The starting design was a helical minibinder of 81 residues that laid its third and fourth helices across a largely helical face of a DinB-like domain-containing protein from Deinococcus.

Target sequence: MSEQERIVATALAQQLHTVVFEEDWFKGLLLHVQDVSAEHASRSNPGGTSSAAGQVGHVLYWLRLGQRWLKGEDVEGDQNDSFTTTHVNGAQWQALQAELQAEVESFQQAVVAIQDWDSRKLNTVLNQLTHLAYHAGSIIQILKATA

Starting design: GKMSLEEFLEQLEEGDPELAAANLKEYLAENKDDFSDEDLYEIVNKVLKKMNKFMQSHPGASGKVVDYMVEELEAVMKAKQ

This is the structural model for those sequences.
């Protein structure tokens, strides 16, 4: 693995962490929800796509598939299956947040472990990173609309 | 004159992320012998951070940013100097 590949992989892993857990130029996904009740996280807009909890479940679903893709598995995702979470109680809400935290950490480790980078792996990692950022924005809008 | 690293990083913070990503390859090519590994990390990290901030703020902008970023980061990964 080249030095340049290691540098890029390290930056990708850092930004996967930052986009979920930290406040820098923007506030990470889990920071937006950490003080949100399960009841509020379960609210959906009339005519909207999902609740904040649904958005967390959605990104978790795709991160799990993305990590399988990085391992070379040929699996397809289903958008409808990614949105099966809509309502959570308090215990489910805490578990869901913990699952996302663990999956992001696992994905970061998978990224820094890549030895044979190619355009498909890079595309997979960048799509997950931007997807996390995008849905953090969706969560912000849903929480505002359901306040 | 030649744009300094500091000026380029400021452009990344304030400018259009798609334009900044598209210019990354050209900037690195013009300045490649002036960068340490740490400088390269800071450039890539800030480009990714700008991309993520943009995606969080602009729910309609998606595919082109990723395409540009894949192309530019792949070029960085394959550079041998």
């Amino acid at each position: 693995m080249s030095e340049q590949e290691r540098i890029v992989a390290t930056a990708l892993a850092q930004q996967l962490h930052t986009v979920v857990f930290e406040e820098d130029w923007f506030k990470g996904l889990l920071l937006h929800v950490q003080d949100v009740s399960a009841e509020h996280a379960s609210r959906s807009n009339p005519g909207g796509t999902s609740s904040a909890a649904g958005q967390v479940g959605h990104v978790l679903y795709w991160l799990r598939l993305g990590q399988r893709w990085l391992k070379g598995e040929d699996v397809e995702g289903d958008q409808n299956d990614s949105f099966t979470t809509t309502h959570v109680n308090g215990a489910q809400w805490q578990a869901l947040q913990a699952e996302l935290q663990a999956e992001v950490e696992s994905f970061q480790q998978a990224v820094v472990a890549i030895q044979d980078w190619d355009s498909r792996k890079l595309n997979t990692v960048l799509n997950q990173l931007t997807h996390l950022a995008y849905h953090a924005g969706s969560i912000i809008q849903i929480l505002k609309a359901t306040a | 004159g030649k744009m300094s690293l500091e000026e380029f990083l400021e452009q990344l913070e304030e400018g259009d992320p798609e334009l900044a990503a598209a210019n990354l390859k050209e900037y690195l090519a013009e300045n490649k012998d002036d960068f340490s590994d740490e400088d390269l990390y800071e450039i890539v990290n800030k480009v990714l951070k700008k991309m993520n901030k943009f995606m969080q703020s602009h729910p309609g902008a998606s595919g082109k940013v990723v395409d540009y970023m894949v192309e530019e980061l792949e070029a960085v990964m394959k550079a041998k100097q």

The binder's third helix ran from target Ile7 and Ala11, past Gln15, to the target loop carrying Asp24 and Trp25. Its fourth helix covered target Val8 and the stretch from Ser119 to Thr130. All structures, and all gains and losses in binding, came from computation and were not measured. Each mutant was made from the best design so far, the incumbent, and compared with it; all changes were in the binder.

D37W+N52L came out far behind the starting design in the prediction. Tryptophan removed a negative charge near target Glu3 and lay against Glu3, Gln4 and Ile7. Leucine stayed in contact with target Gln15 but could not keep the asparagine's hydrogen bond to it, and the salt bridge from binder Lys49 to target Asp24 disappeared. These polar losses may have outweighed the added packing.

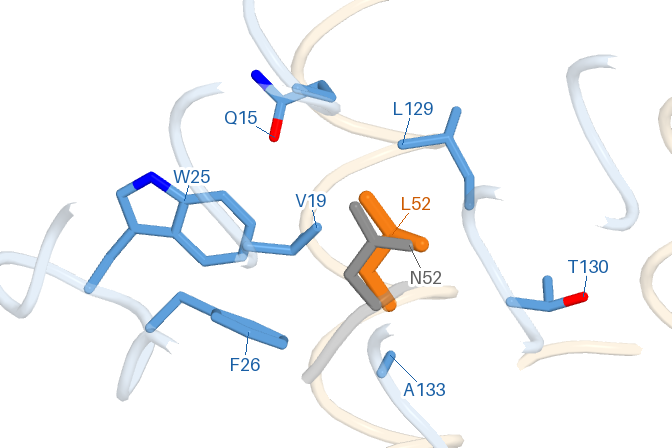
N52L is shown with the old side chain in gray, the new one in orange and target residues, including Gln15, Trp25 and Leu129, in blue. Here and below, any dashes link polar atoms that lie close in one sampled model; some don't hold up in repeat predictions, and the text doesn't count them.

With L40Q+N45A, predicted affinity fell sharply. Glutamine still rested on target Ile7, although a polar amide is a poorer partner than leucine for that side chain. Alanine gave up the hydrogen bond from binder Asn45 to target Gln15 and scarcely reached the surface. Either change could have been costly.

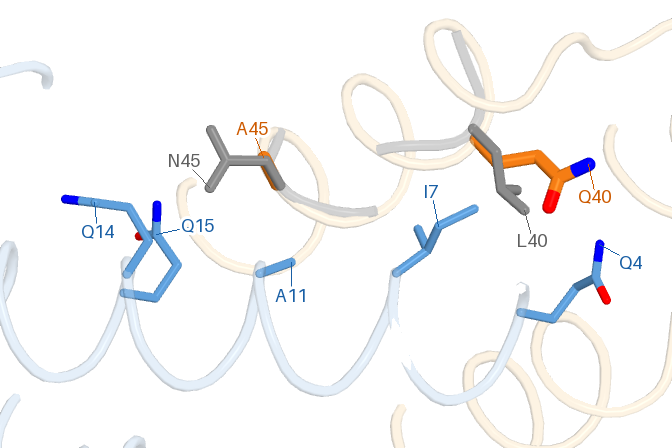
N45A and L40Q appear with target Gln4, Ile7, Ala11 and Gln15.

F8I+E74M ranked far higher and became the incumbent. Binder Glu74 had touched only target Ser119, whereas methionine also reached Asp118 and Leu122. A flexible, uncharged side chain plausibly suited a site between an acid and a leucine better than a carboxylate did. Binder position 8 had no lasting target contact before or after, but an indirect contribution could not be excluded.

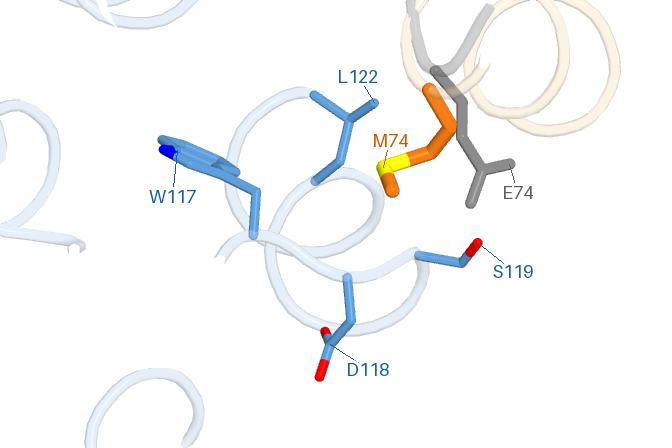
E74M is shown beside target Trp117, Asp118, Ser119 and Leu122.

The predicted effect of K49E+M77L on this new incumbent was strongly negative. Reversing the charge at binder position 49 turned a salt bridge with target Asp24 into a likely repulsion. Leucine at 77 kept target Glu5 and Val8 and added Gln4, but lost the methionine's contact with Trp117 and the backbone hydrogen bond to Ser2.

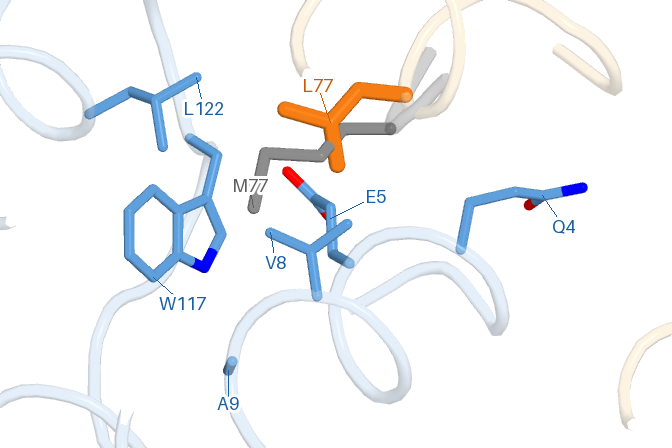
M77L is drawn among target Gln4, Glu5, Val8 and Trp117.

D37Q+Y41F ranked lower than the incumbent. Glutamine relieved the pairing of like charges with target Glu3, and phenylalanine covered target Ile7, Thr10 and Ala11 as tyrosine had. The local contacts therefore did not explain the decline, though farther away binder Leu48 lost target Leu129 and binder Met55 lost target Tyr134.

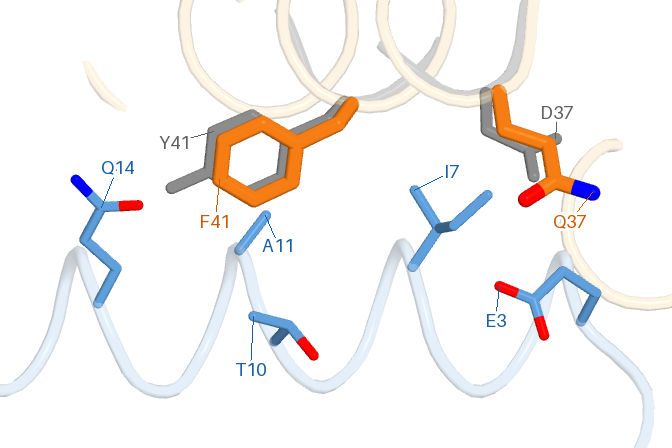
Y41F and D37Q appear with target Glu3, Ile7, Thr10 and Ala11.

Predicted affinity fell steeply for D37T+K53E. Threonine replaced the unfavorable charge near target Glu3 with a hydrogen bond, but glutamate at 53 abandoned target Trp25, as did binder Lys49. Lysine's long chain can lie along an aromatic ring, and substituting an acid near a loop that already carried target Asp24 may have been the larger cost.

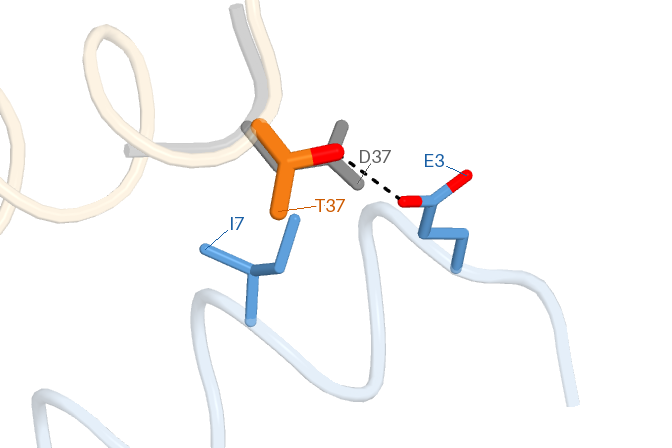
D37T is shown next to target Glu3 and Ile7.

L40Q+G60A came out behind in the prediction. Binder Leu40 had rested against target Gln4 and Ile7, which glutamine only grazed, while loop position 60 remained without a stable target contact. This second decline involving L40Q suggested that glutamine was a poor fit there, although it was never tested alone.

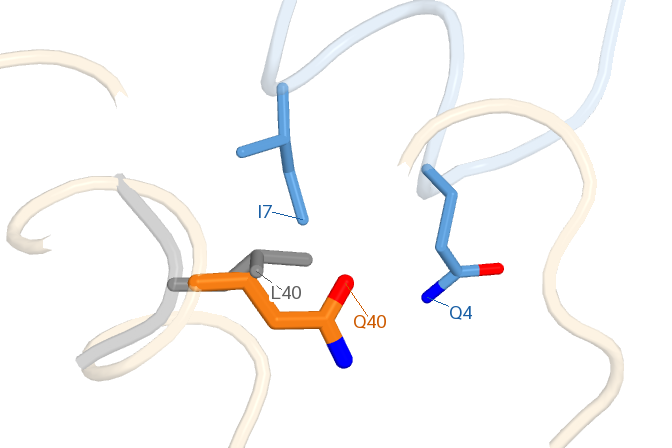
L40Q is drawn with target Gln4 and Ile7.

With M55V+S62R, predicted affinity rose, and the mutant became the incumbent. Binder Ser62 had made no lasting contact, but arginine hydrogen-bonded to target Asn127, including its backbone, and to Thr130, while lying against His131. The smaller valine at 55 kept target Thr130 and released Tyr134. Arginine's reach offered a plausible explanation, but the gain belonged to the pair.

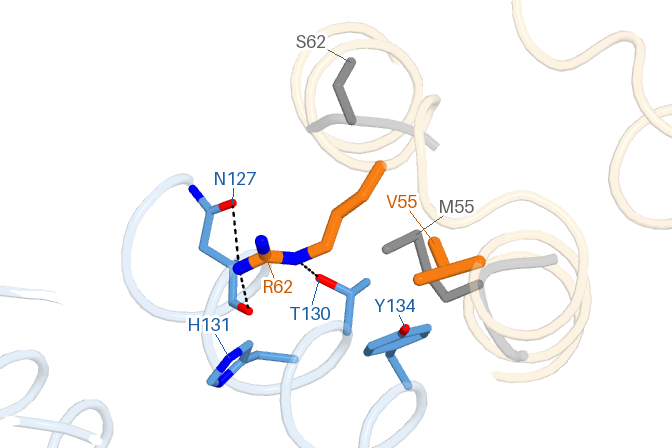
M55V and S62R are shown with target Asn127, Thr130, His131 and Tyr134.

V44A+Q56K ranked far below the updated incumbent. Alanine withdrew from target Val8 and only brushed Ala11. Binder Gln56 had lain against target Trp25 and Ala133 and hydrogen-bonded to the Ala133 backbone, and lysine kept none of this. At the other end of the interface, binder Lys78 also lost its links to target Asp116 and Trp117.

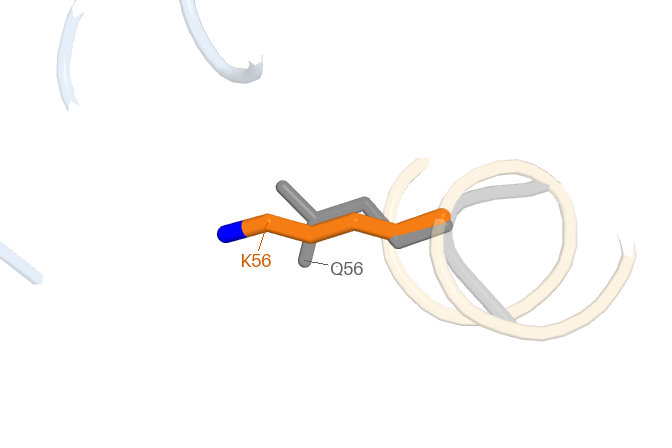
Q56K is shown with the old binder laid onto the new pose and no target residue near enough to be drawn.

For N52F+Q56K, the predicted effect was negative. Phenylalanine at 52 traded target Ala133 for Gln15, Val19 and Thr130, while lysine again lacked the glutamine's backbone hydrogen bond and merely skimmed target Phe26. Broader packing at 52 apparently either failed to compensate or brought a cost of its own.

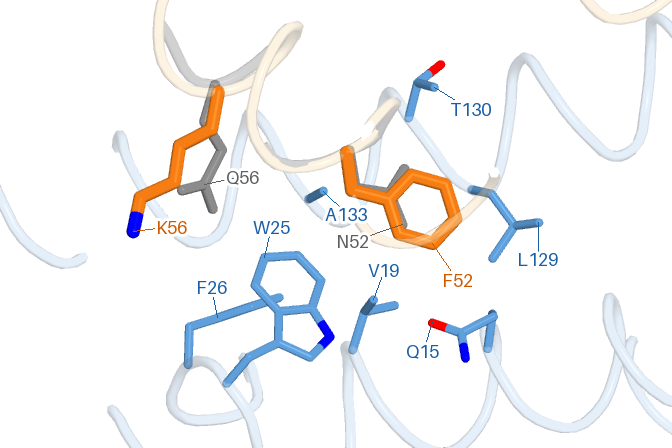
N52F and Q56K appear among target Gln15, Val19, Trp25, Phe26 and Ala133.

V44A+K80N left predicted affinity essentially unchanged, and the incumbent stood. Alanine again loosened the contact with target Val8 and Ala11, and asparagine at the previously unengaged position 80 made only glancing contact with target Gln4. This tolerance of V44A pointed to Q56K as the likelier cause of the large fall when those two were combined.

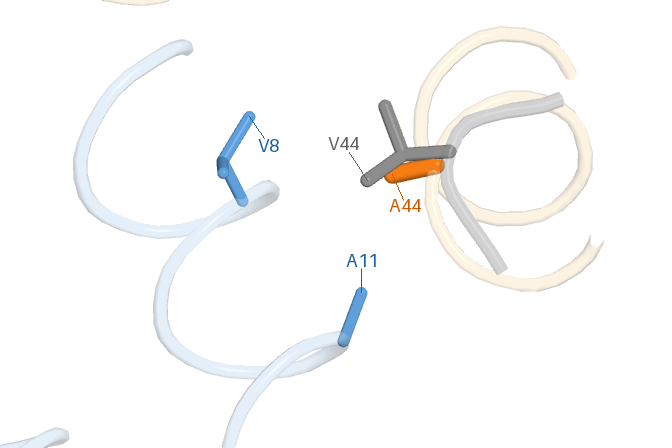
V44A is shown facing target Val8 and Ala11.

The mutant V55H+R62Y ranked lower. Histidine added hydrogen bonds to target Thr130 and reached Tyr134, but tyrosine at 62 retained none of the arginine's contacts with target Asn127, Thr130 and His131. Binder Met51 also lost target Thr130. The two rings may have fitted this region less well than the side chains they replaced, despite the new bonds.

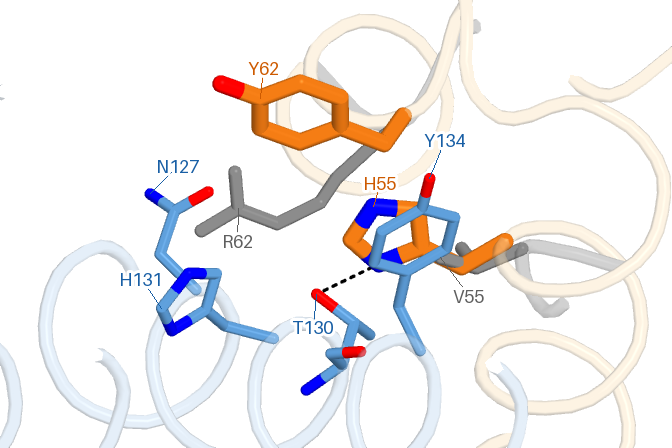
V55H and R62Y are drawn with target Asn127, Thr130, His131 and Tyr134.

N52S+M77I came out about level in the prediction and was not retained. Serine kept target Trp25 but lost Leu129 and Ala133. Isoleucine lost the backbone hydrogen bond to target Ser2 yet preserved the methionine's packing against Glu5, Val8 and Trp117. Since the earlier leucine had lost Trp117, that contact may have mattered more than the bond.

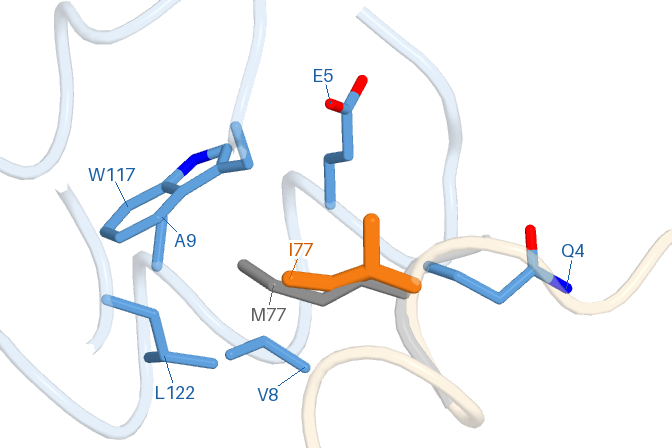
M77I is shown among target Glu5, Val8, Trp117 and Leu122.

Predicted affinity fell with N52S+M69G. Serine again held only target Trp25, and binder position 69 was marginal to the interface as either methionine or glycine. Because N52S had just been tolerated, suspicion fell on glycine, which tends to destabilize helices and could have removed support within the binder.

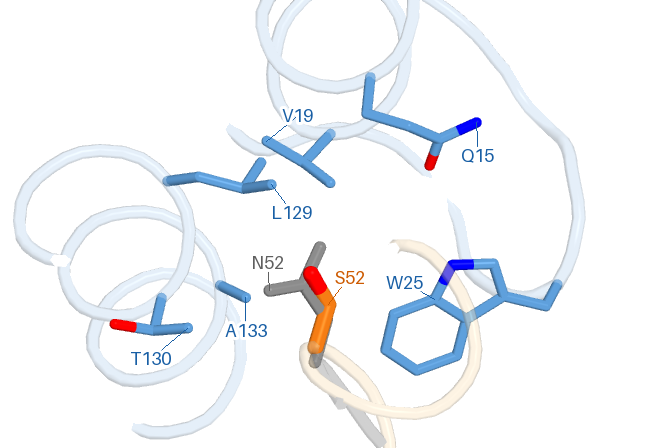
N52S appears with target Trp25, Leu129 and Ala133.

V44A+V76I ranked alongside the incumbent without displacing it. Alanine made only faint contact with target Val8 and Ala11, whereas isoleucine at 76 settled against Val8, which the shorter valine had hardly reached. The changes may have offset each other, or each may have mattered little.

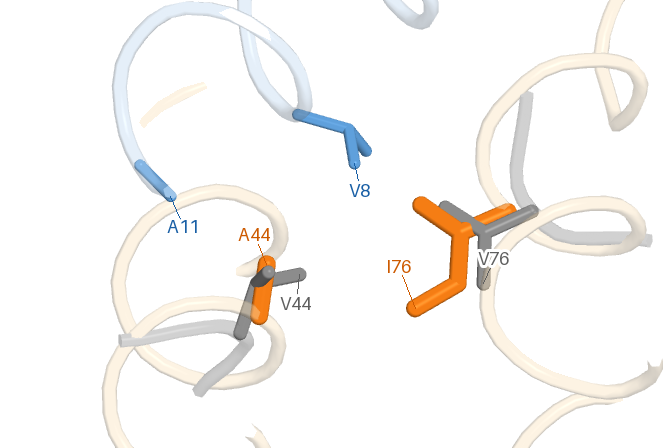
V44A and V76I are drawn beside target Val8 and Ala11.

The predicted effect of N52Q+K53I was roughly neutral, so neither change was carried forward. Glutamine kept the asparagine's contacts, reached target Val19 and hydrogen-bonded to Gln15, although binder Arg62 lost its bond to target Thr130. Isoleucine stayed on target Trp25, suggesting that position 53 needed nonpolar surface more than positive charge.

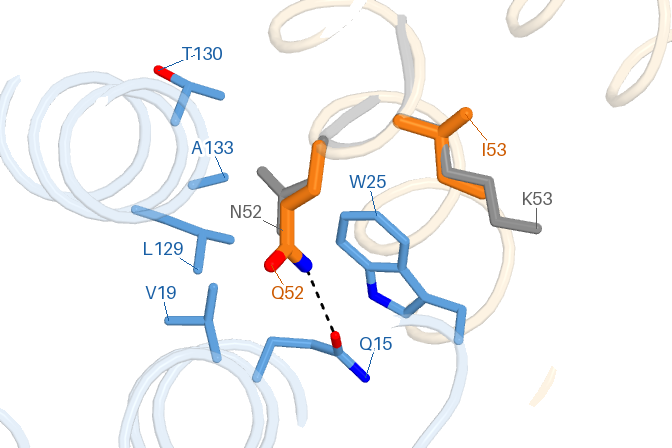
N52Q and K53I are shown with target Gln15, Val19 and Trp25.

L48H+R62K came out far behind in the prediction. Binder Leu48 had sat against target Ala11, Leu12 and Gln15; histidine kept Leu12 but otherwise shifted to Leu126 and Leu129. Lysine at 62 still touched target Thr130 and His131 without the arginine's hydrogen bonds. Placing a polar ring among leucines at the center of the interface was a likely penalty.

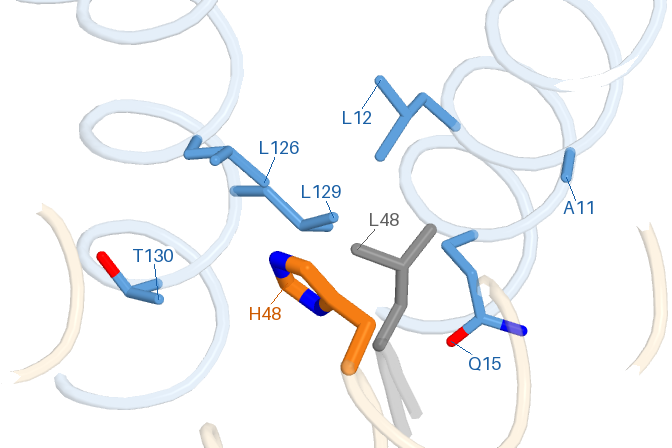
L48H is drawn among target Ala11, Leu12, Gln15, Leu126 and Leu129.

With L40A+R62E, predicted affinity hardly moved, and the incumbent remained. Alanine largely withdrew from target Gln4 and Ile7, and glutamate lost the arginine's hydrogen bonds to target Asn127 and Thr130. New packing by binder Val55, Val66 and Val70 may have compensated, but the contacts gave no clear explanation. The result argued against treating the arginine's bonds as indispensable.

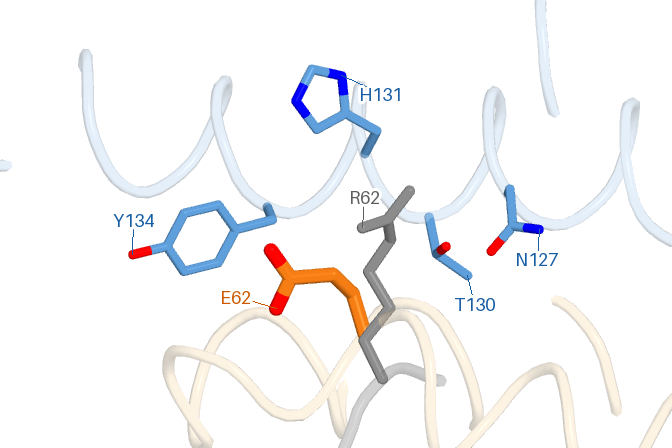
R62E appears with target Asn127, Thr130, His131 and Tyr134.

Y41F+R62K ranked about the same as the incumbent and was not adopted. Phenylalanine preserved the ring's contacts with target Ile7, Thr10 and Ala11, while lysine lay against target Thr130 and His131 and this time hydrogen-bonded to Asn127. By inference, the earlier declines involving these changes owed more to their partners, D37Q and L48H.

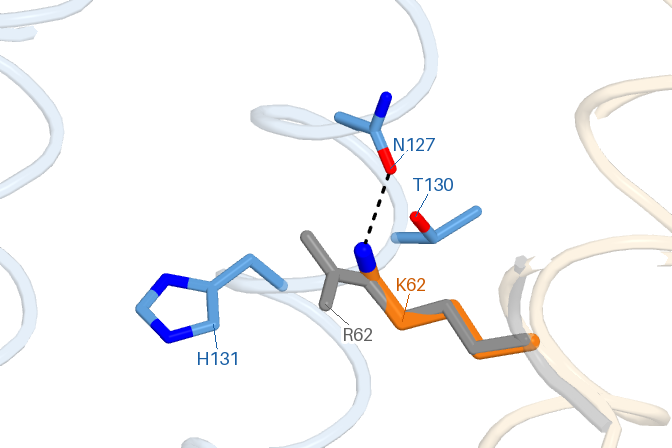
R62K is shown beside target Asn127, Thr130 and His131.

The best design overall thus carried F8I+M55V+S62R+E74M. It ranked far higher than the starting design, and its interface was predicted with confidence.

Final design: GKMSLEEILEQLEEGDPELAAANLKEYLAENKDDFSDEDLYEIVNKVLKKMNKFVQSHPGARGKVVDYMVEELMAVMKAKQ

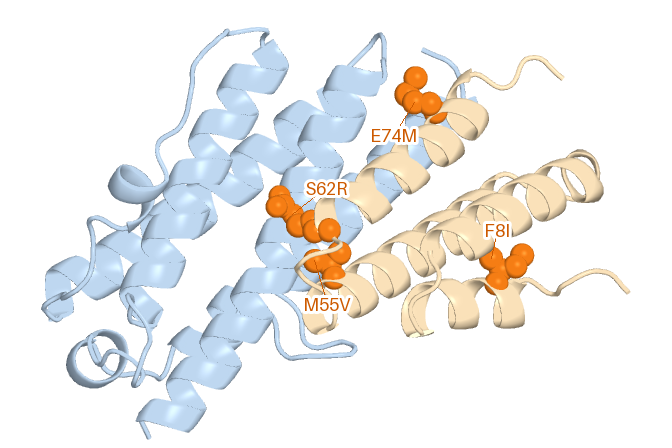
The whole final complex is shown with the target in pale blue, the binder in pale orange and the side chains that differ from the start as orange spheres.

Against this target, the predictions favored a nonpolar center bordered by well-placed polar groups. On the binder's third helix, that meant leucine at 48 against target Ala11 and Leu12, asparagine at 45 bonding to Gln15, lysine at 49 opposite Asp24, and glutamine at 56 reaching the Ala133 backbone. Either tyrosine or phenylalanine served at binder position 41, and either lysine or isoleucine at 53 covered target Trp25. On the fourth helix, they favored methionine at 74 beside target Leu122, and methionine or isoleucine at 77 against target Val8 and Trp117. Arginine at 62 came out ahead together with valine at 55, although lysine and glutamate at 62 were each tolerated in one pairing, and positions 44 and 52 also allowed some latitude.

The predictions disfavored mutants with acids at binder positions 49 or 53, histidine at 48, lysine at 56, glutamine at 40, large nonpolar residues at 52, rings at both 55 and 62, or glycine within the fourth helix. Every mutant that replaced binder Asp37 also ranked lower, despite that residue's closeness to target Glu3. Because all changes came in pairs, these preferences for individual positions remained inferences.